This site on an SCP2 domain-containing protein from Alphaproteobacteria posed a mixed chemical problem. Its helices presented greasy leucine and methionine side chains, while the neighboring strands and loops offered arginine, lysine and polar backbone. A binder, here a 125-residue nanobody, had to cover the hydrophobic surface without leaving buried polar groups short of partners. All structures and binding outcomes described here were computed, not measured.

Target sequence: MTLQELADRITTNLQNKDVAEGLIDLHLTDMGHVHVDLTKKTAKAADAGLQGPNSYVEISSDNLKKIRDGQLHPAMALMTRKIKVRGDLELVGQVAKLMKS

Starting nanobody: QVQLVESGGGSVQAGGSLRLSCAASGQDFGDYVFGWFRQAPGKEREGVAALINPLGLTYYADSVKGRFTVSLDNAKNTVYLQMNSLKPEDTALYYCAALEFIPDPDDPRPKKIYWGQGTQVTVSA

Structure prediction before any mutation:
């Protein structure tokens, strides 16, 4: 899956959802960044990190797949440093729940 | 700086119950992830349960789901692990852990994971 395909999936999953406003910089350490704009309900692949995000998330593409597949629990990923989150945690939690379709 | 002190370990027979406590001291415990881990002799350390404090979300390993419950008493700054229907395979050294969330998304420095020294749980057949 390409970074743009991930961004497109996030954009689709945001439609018709009641989520808080804000900006998330999703950094896939092996692929690049996805700039998630919850206010506009869009996500876009980028080579560089987002300026002034409300939340920053750092994860490998393999570990993101494991979370989405149910093989790795988000809380254990945090405790074992397989995911790093800075900023507004509740904002990230809302998006993470939507990614499980 | 956070210090974690576990208590409540001991020996019980299979089918018994124990409640582990993890008293946390230091600064305010606003946004933390708390976890319980265990390590049996000859095995790798495994995650048992976790609590994402600001979200109230809990996670359990499949081997303990339905038998163990993690909880937090904010007034006492204490995390608990209630262990029911204990089995010999639950025998291990149990560790409490805490990870502080960084409120500034632009702060690149990783926060430390704090670990307790462990409390032994022994379940006899």
């Amino acid at each position: 899956m390409t970074l743009q395909e991930l961004a497109d999936r996030i954009t689709t999953n945001l439609q018709n959802k009641d989520v808080a406003e804000g900006l998330i910089d999703l950094h896939l350490t092996d692929m690049g960044h996805v700039h998630v704009d919850l206010t506009k309900k869009t996500a876009k692949a980028a080579d560089a990190g987002l300026q002034g995000p409300n939340s920053y998330v750092e994860i490998s593409s393999d570990n993101l797949k494991k979370i989405r597949d149910g093989q790795l629990h988000p809380a254990m990923a945090l405790m074992t440093r397989k995911i790093k989150v800075r900023g507004d945690l509740e904002l990230v939690g809302q998006v993470a729940k939507l990614m499980k379709s | 700086q956070v210090q974690l002190v576990e208590s409540g370990g001991g020996s019980v027979q299979a089918g018994g119950s124990l409640r582990l406590s993890c008293a946390a001291s230091g600064q305010d415990f606003g946004d933390y992830v708390f976890g319980w881990f265990r390590q049996a002799p000859g095995k790798e350390r495994e995650g048992v349960a976790a609590l994402i404090n600001p979200l109230g979300l809990t996670y359990y390993a499949d081997s303990v789901k339905g038998r163990f419950t993690v909880s937090l008493d904010n007034a006492k700054n204490t995390v608990y692990l209630q262990m029911n229907s204990l089995k010999p395979e639950d025998t291990a050294l149990y560790y409490c852990a805490a990870l502080e969330f960084i409120p500034d998304p632009d702060d690149p420095r990783p926060k430390k994971i704090y670990w307790g020294q462990g409390t032994q749980v022994t379940v006899s057949a």

Residues are numbered sequentially along each chain, not by an antibody scheme. Each trial was built on and compared with the baseline, the best design up to that point.

Trial 1 combined Phe101→Val and Asp107→Trp in CDR3, and predicted binding was greatly reduced. Phe101 had rested against target Leu78 and Leu89, and the backbone of Asp107 had hydrogen-bonded to target Arg86. The variant could not be placed reliably, and this trial alone could not separate the two mutations.

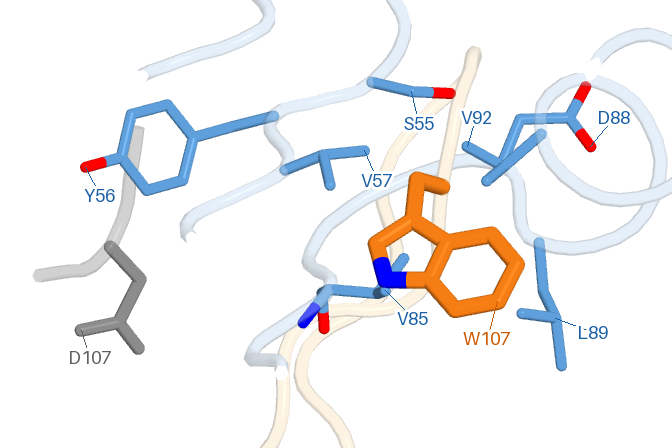
Asp107→Trp, with the variant laid onto the earlier pose, showing the old side chain in gray, the new one in orange and target residues, including Ser55, Val85 and Leu89, in blue. Dashes in these pictures mark polar contacts in a single prediction; the discussion ignores those that don't recur across predictions.

Trial 2 made Asp107→Gln alone, which also left the nanobody far less likely to bind, by the model. No dependable pose emerged. Since the original bond to target Arg86 used the binder's backbone, the aspartate side chain may have mattered indirectly, by shaping CDR3 or supplying negative charge near a basic patch.

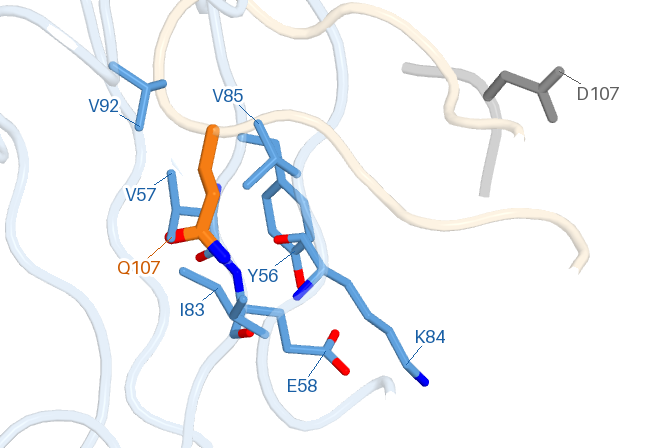
Asp107→Gln, laid onto the earlier pose, with target residues including Tyr56, Lys84 and Val85.

In trial 3, Phe101→Leu improved predicted binding and became the baseline. The phenyl ring had contacted target Leu78 and Leu89, whereas leucine kept only Leu89. Added contact was therefore not the explanation; perhaps the smaller, aliphatic side chain fitted more easily against the helices.

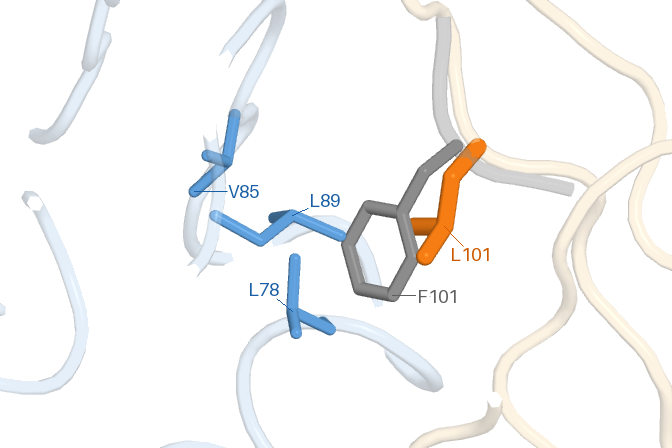
Phe101→Leu with target Leu78, Val85 and Leu89.

Trial 4 tried Leu101→Tyr, and predicted binding fell, so leucine stayed. Tyrosine preserved the packing against target Leu89 and added a hydrogen bond to the backbone of Gly87. With both aromatic residues behind leucine, a ring here probably cost more than that bond could repay.

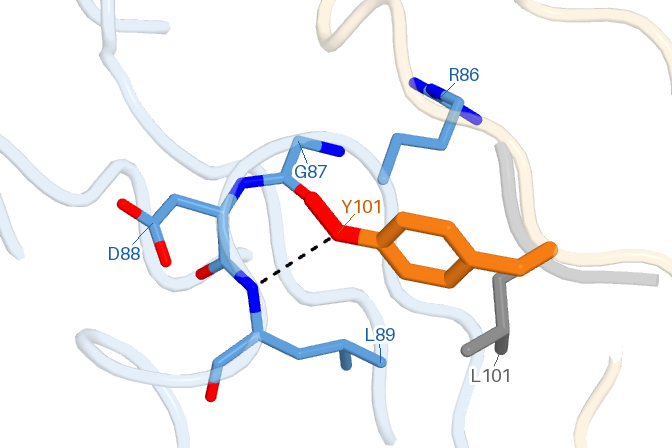
Leu101→Tyr beside target Arg86, Gly87, Asp88 and Leu89.

Trial 5 introduced Pro54→Thr in CDR2, giving a design more likely to bind, by the model, and it was carried forward. Proline had lain against target Leu89 at the start but had no consistent contact in the baseline, and threonine only grazed Leu89 and Glu90. Such light contact explained little, though removing proline's backbone restraint may have helped the loop settle.

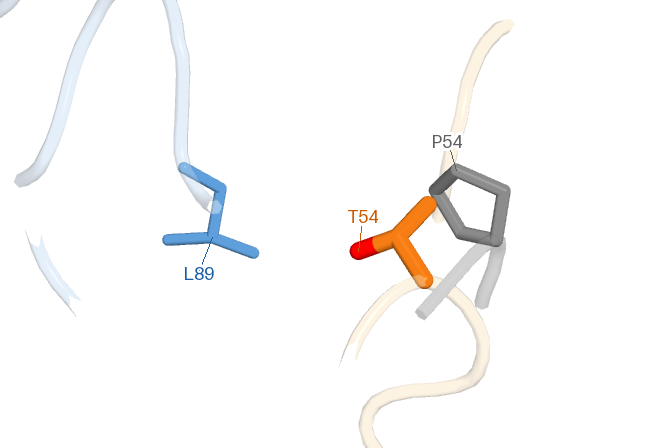
Pro54→Thr near target Leu89.

With Ile52→Met in CDR2, trial 6 reduced predicted binding. Isoleucine had packed against Ala75 and Leu78 on a target helix. Methionine kept both and reached Leu89, which binder Thr54 now also contacted. The wider reach did not pay, possibly because a flexible methionine costs more to order than a branched isoleucine.

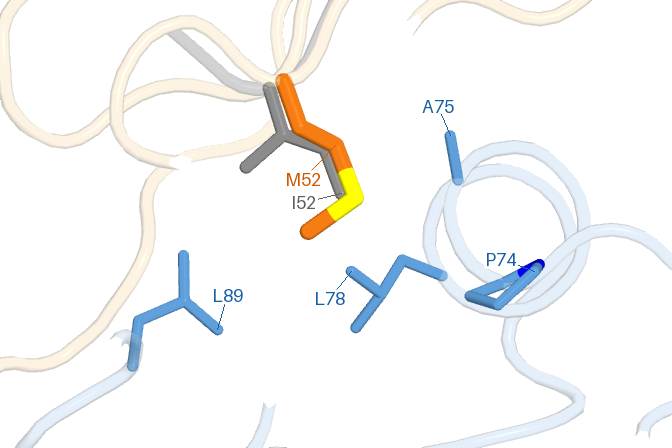
Ile52→Met among target Pro74, Ala75, Leu78 and Leu89.

Trial 7 made Leu57→Arg, also in CDR2, and predicted binding dropped sharply. Leucine had merely brushed target His73, yet the variant had no trustworthy pose. A long cationic side chain may have been hard to accommodate there, but the contacts did not establish a cause.

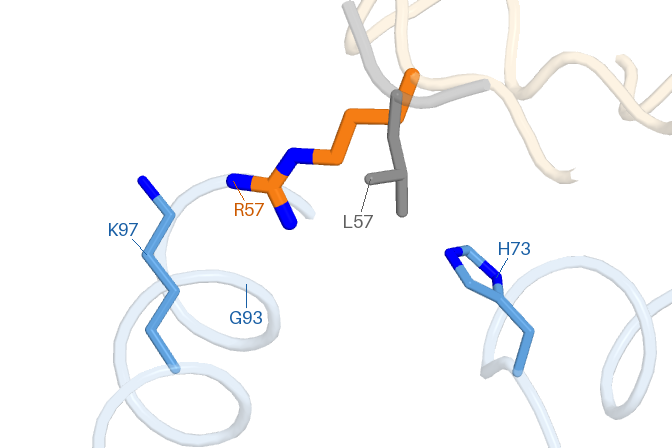
Leu57→Arg with target His73, Gly93 and Lys97.

In trial 8, Ile102→Pro in CDR3 left predicted binding essentially unchanged, and isoleucine was retained. Both residues lay against target Arg86 and made a backbone-to-backbone hydrogen bond with Gly87. Proline has no amide hydrogen to donate, so that bond presumably used the binder's carbonyl.

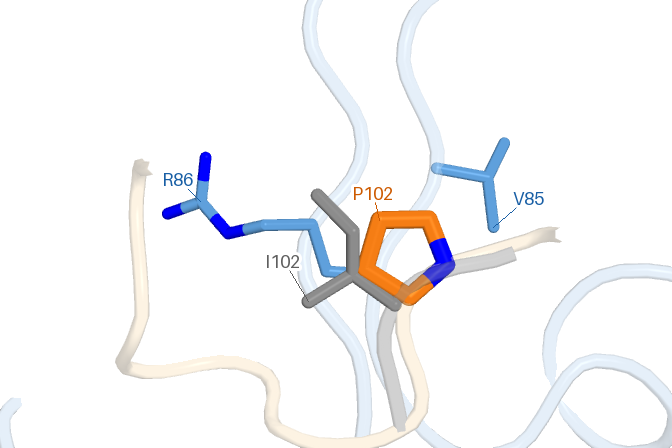
Ile102→Pro beside target Val85 and Arg86.

Trial 9 brought Lys111→Leu into CDR3; predicted binding improved, and the mutation joined the baseline. The backbone hydrogen bond to target Arg81 survived, and leucine added packing against Lys84. Elsewhere, target Arg86 gained a hydrogen bond from the backbone of binder Arg109 while losing its bond to Pro105 and its packing with Ile102. Leucine plausibly relieved repulsion from this basic patch while covering the hydrocarbon stem of the target lysine.

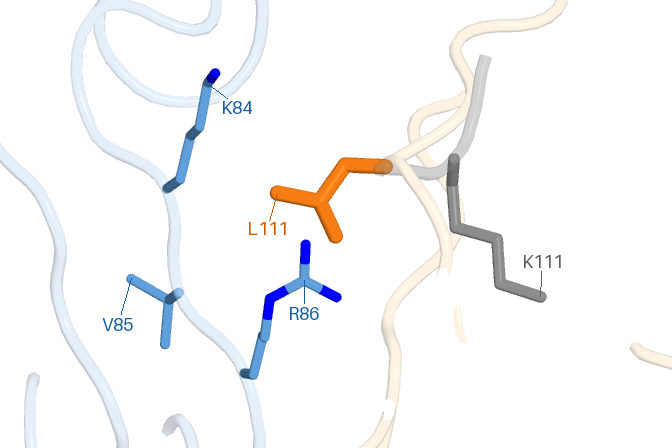
Lys111→Leu with target Lys84, Val85 and Arg86.

Trial 10, Tyr59→Ile in CDR2, made binding much less likely, by the model. Tyrosine had packed against target His73 and Met76, and the variant found no reliable placement. A shorter, branched side chain probably could not replace the ring's reach and flat face.

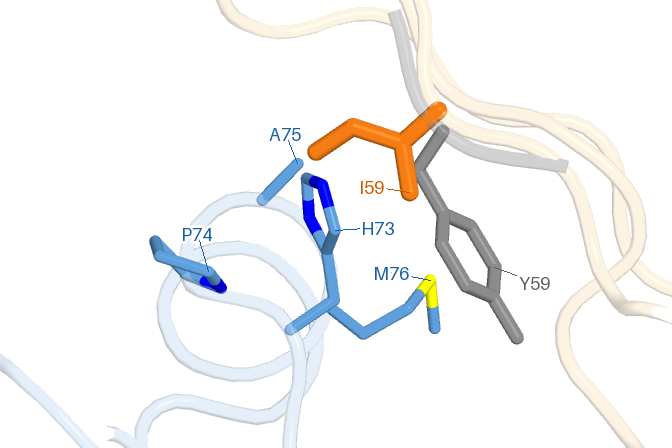
Tyr59→Ile, laid onto the earlier pose, with target His73, Pro74, Ala75 and Met76.

Trial 11 tested Ile102→Trp in CDR3, and predicted binding was reduced. The main-chain bond to target Gly87 persisted, while binder Leu111 gained contact with target Arg86 and binder Ile113 with target Met79. Those contacts did not explain the decline, although the bulky indole may have strained a loop that accepted isoleucine and proline.

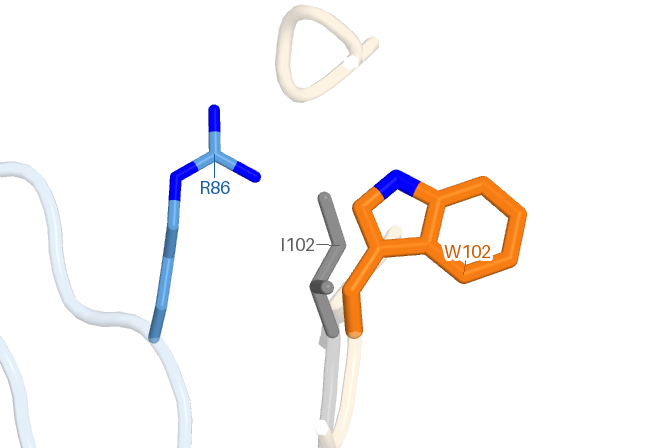
Ile102→Trp beside target Arg86.

In trial 12, Val33→Asn in CDR1 made no clear difference to predicted binding and was not kept. Valine had packed against target Met79, whereas asparagine only skimmed Met79 and Leu89. Binder Ile52, Leu57 and Ile102 gained contacts as Phe37, Leu99 and Leu101 lost some, suggesting a redistribution that roughly balanced out.

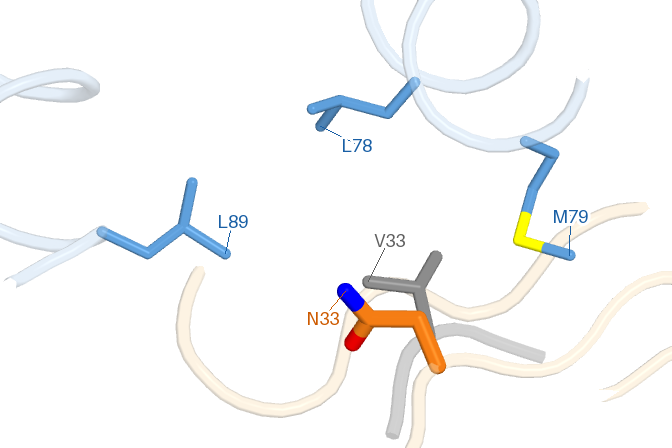
Val33→Asn with target Leu78, Met79 and Leu89.

Trial 13 placed Leu55→Tyr in CDR2 and greatly reduced predicted binding. Leucine had lain along a target helix at Leu89, Glu90 and Gly93. Tyrosine packed against Leu89 and Glu90 and hydrogen-bonded to their backbone, but lost Gly93. Binder Ile52 also lost target Leu78, although Ile102 regained Arg86. The shallow surface at the glycine may have suited leucine, with the larger ring disturbing nearby packing.

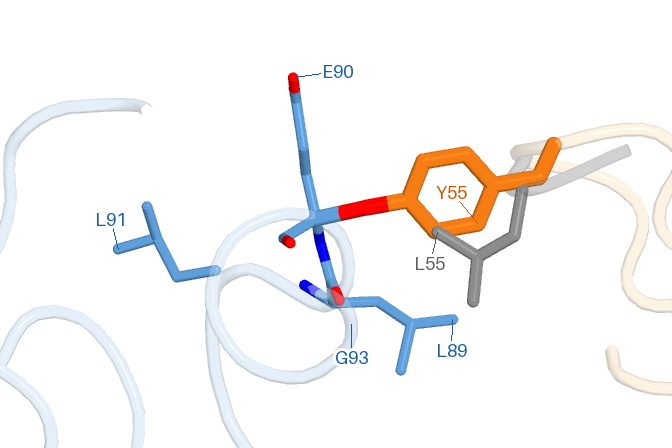
Leu55→Tyr with target Leu89, Glu90, Leu91 and Gly93.

After Phe34→Met in CDR1, trial 14, predicted binding was about the same, and the baseline stood. Either side chain made only glancing contact with target Met79, consistent with a minor role at the interface.

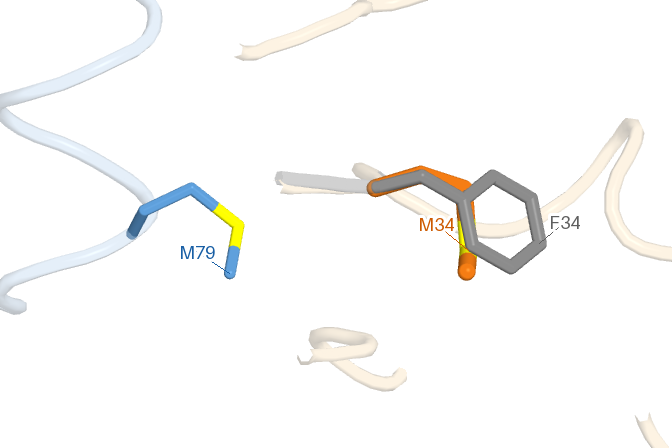
Phe34→Met near target Met79.

Trial 15 made Thr58→Ser in CDR2, again with no appreciable change in predicted binding, so threonine remained. Both residues just brushed target His73, and the threonine methyl group apparently contributed little.

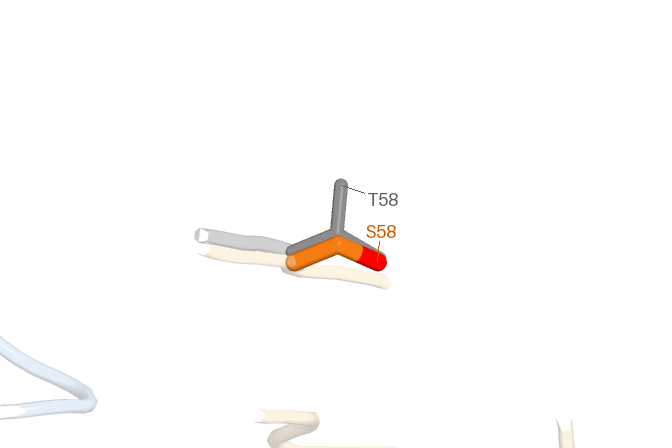
Thr58→Ser, with no target residue close enough to be drawn.

Trial 16 paired Ile52→Ser in CDR2 with Ile102→Pro in CDR3, and the design was less likely to bind, by the model. Serine gave up isoleucine's packing against target Ala75 and Leu78, while proline kept the Gly87 bond and contacted Arg86. Binder Asp31, Thr54 and Leu57 picked up contacts, and Leu55 lost target Glu90. Because the proline mutation alone had been neutral, albeit on an earlier baseline, the small, polar serine was the likelier cause.

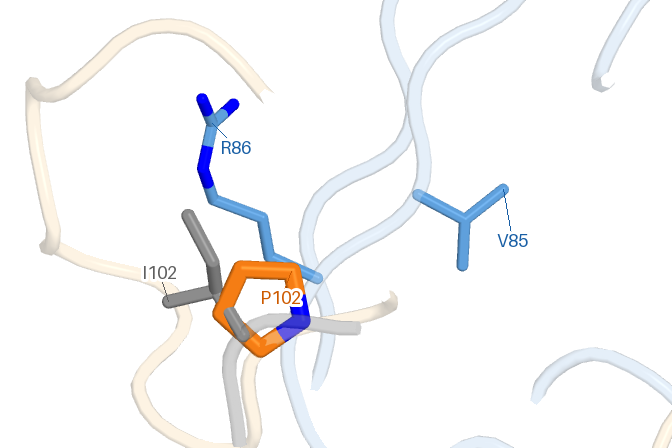
Ile102→Pro with target Val85 and Arg86.

In trial 17, Leu99→Phe in CDR3 caused a large fall in predicted binding. Leucine had nestled against target Leu78 and Met79, but phenylalanine made only faint contact with Leu78 and Arg81, and binder Ile52 lost its hold on Leu78. A larger residue making less contact suggested that the ring propped the surfaces apart.

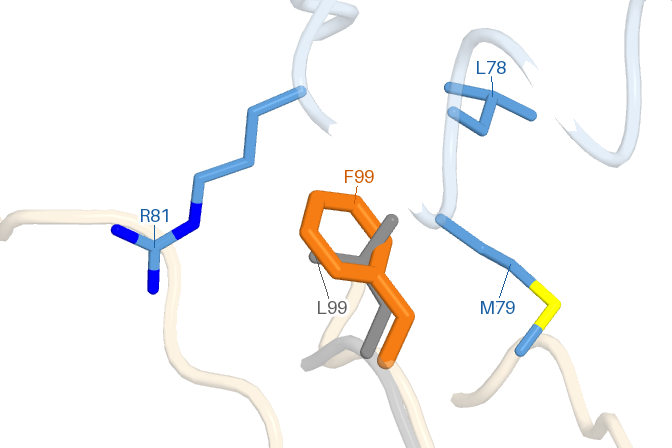
Leu99→Phe among target Leu78, Met79 and Arg81.

Trial 18 combined Asp28→Asn and Asp31→Arg in CDR1; predicted binding improved, and both entered the baseline. Neither position touched the target consistently before or after. Binder Ile102 regained target Arg86, while binder Leu55 and Leu101 lost target Glu90 and Leu89, respectively. These shifts did not account for the gain. Altered charge or loop shape might have, but neither mutation could be credited separately.

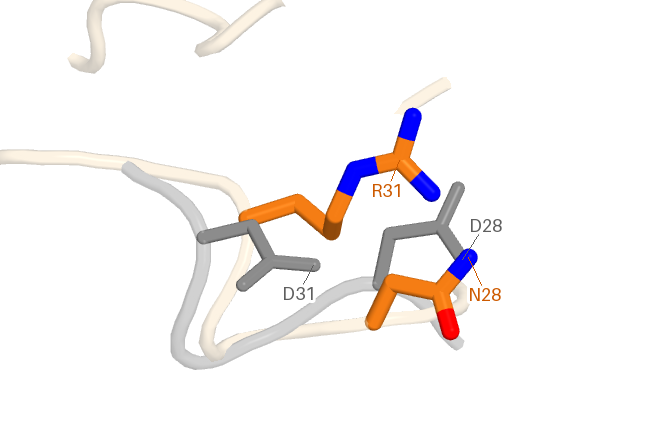
Asp28→Asn and Asp31→Arg, with no target residue near enough to be drawn.

Trial 19 applied Leu55→Tyr to this baseline, and predicted binding was again greatly reduced. Leucine's packing against target Leu89 gave way to a slight touch on Glu90. Binder Leu101 recovered Leu89, but binder Phe37, Ile52 and Leu99 lost target Thr80, Leu78 and Arg81, respectively. Ile52 had now parted from Leu78 in both trials of this mutation, supporting the inference that tyrosine disturbed packing beyond its own position.

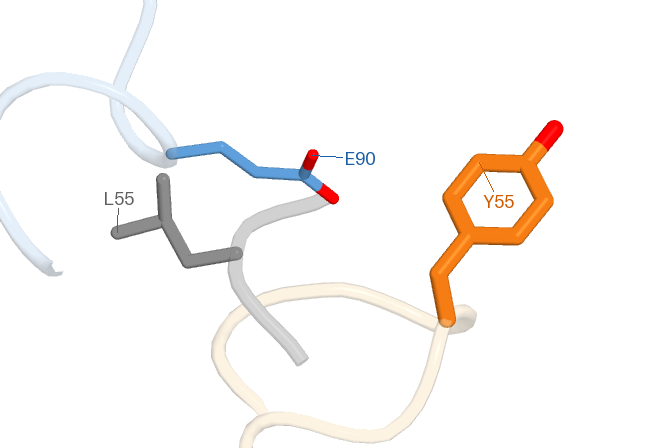
Leu55→Tyr near target Glu90, with the old binder laid onto the new pose.

The best design overall was that of trial 18, carrying Asp28→Asn, Asp31→Arg, Pro54→Thr, Phe101→Leu and Lys111→Leu. Its predicted binding was far better than that of the starting nanobody, and its interface was modelled with confidence.

Final sequence: QVQLVESGGGSVQAGGSLRLSCAASGQNFGRYVFGWFRQAPGKEREGVAALINTLGLTYYADSVKGRFTVSLDNAKNTVYLQMNSLKPEDTALYYCAALELIPDPDDPRPLKIYWGQGTQVTVSA

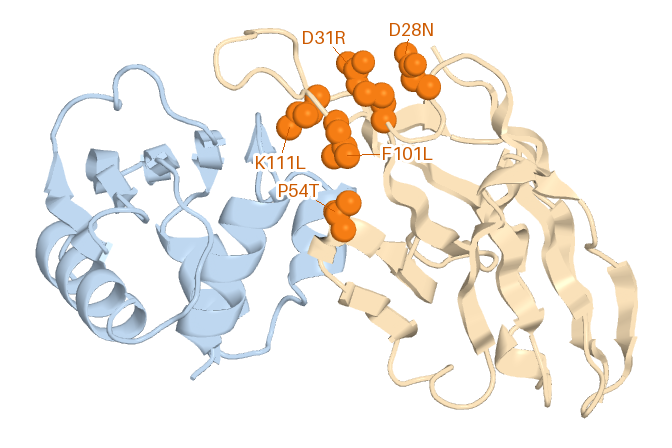
The whole final complex, with the target in pale blue, the binder in pale orange and the side chains that differ from the start as orange spheres.

Against the target's helices, the predictions favored medium-sized aliphatic side chains: binder Ile52 on target Ala75 and Leu78, Leu55 on Leu89, and Leu99 on Leu78 and Met79. Leucine was also preferred to an aromatic ring at binder position 101. Rings had their place around target Met76, where binder Tyr59 also reached His73 and framework Phe37, never varied, also covered Met79 and Thr80.

Along the basic strand and nearby loops, the favored design used CDR3 backbone hydrogen bonds, from Ile102 to target Gly87, Asp107 and Arg109 to target Arg86, and Leu111 to target Arg81. Binder Pro105 covered target Pro53 to Ser55. The predictions favored keeping aspartate at 107, accepted isoleucine or proline at 102, and preferred leucine to lysine at 111. Away from the firm contacts, they preferred binder Thr54 and the pair Asn28 and Arg31.

They argued against the aromatic replacements tried at binder positions 55, 99 and 102, methionine and probably serine at 52, arginine at 57, and isoleucine at 59. Extra contacts or hydrogen bonds did not by themselves improve predicted binding; side chains that fitted the available space appeared to matter more.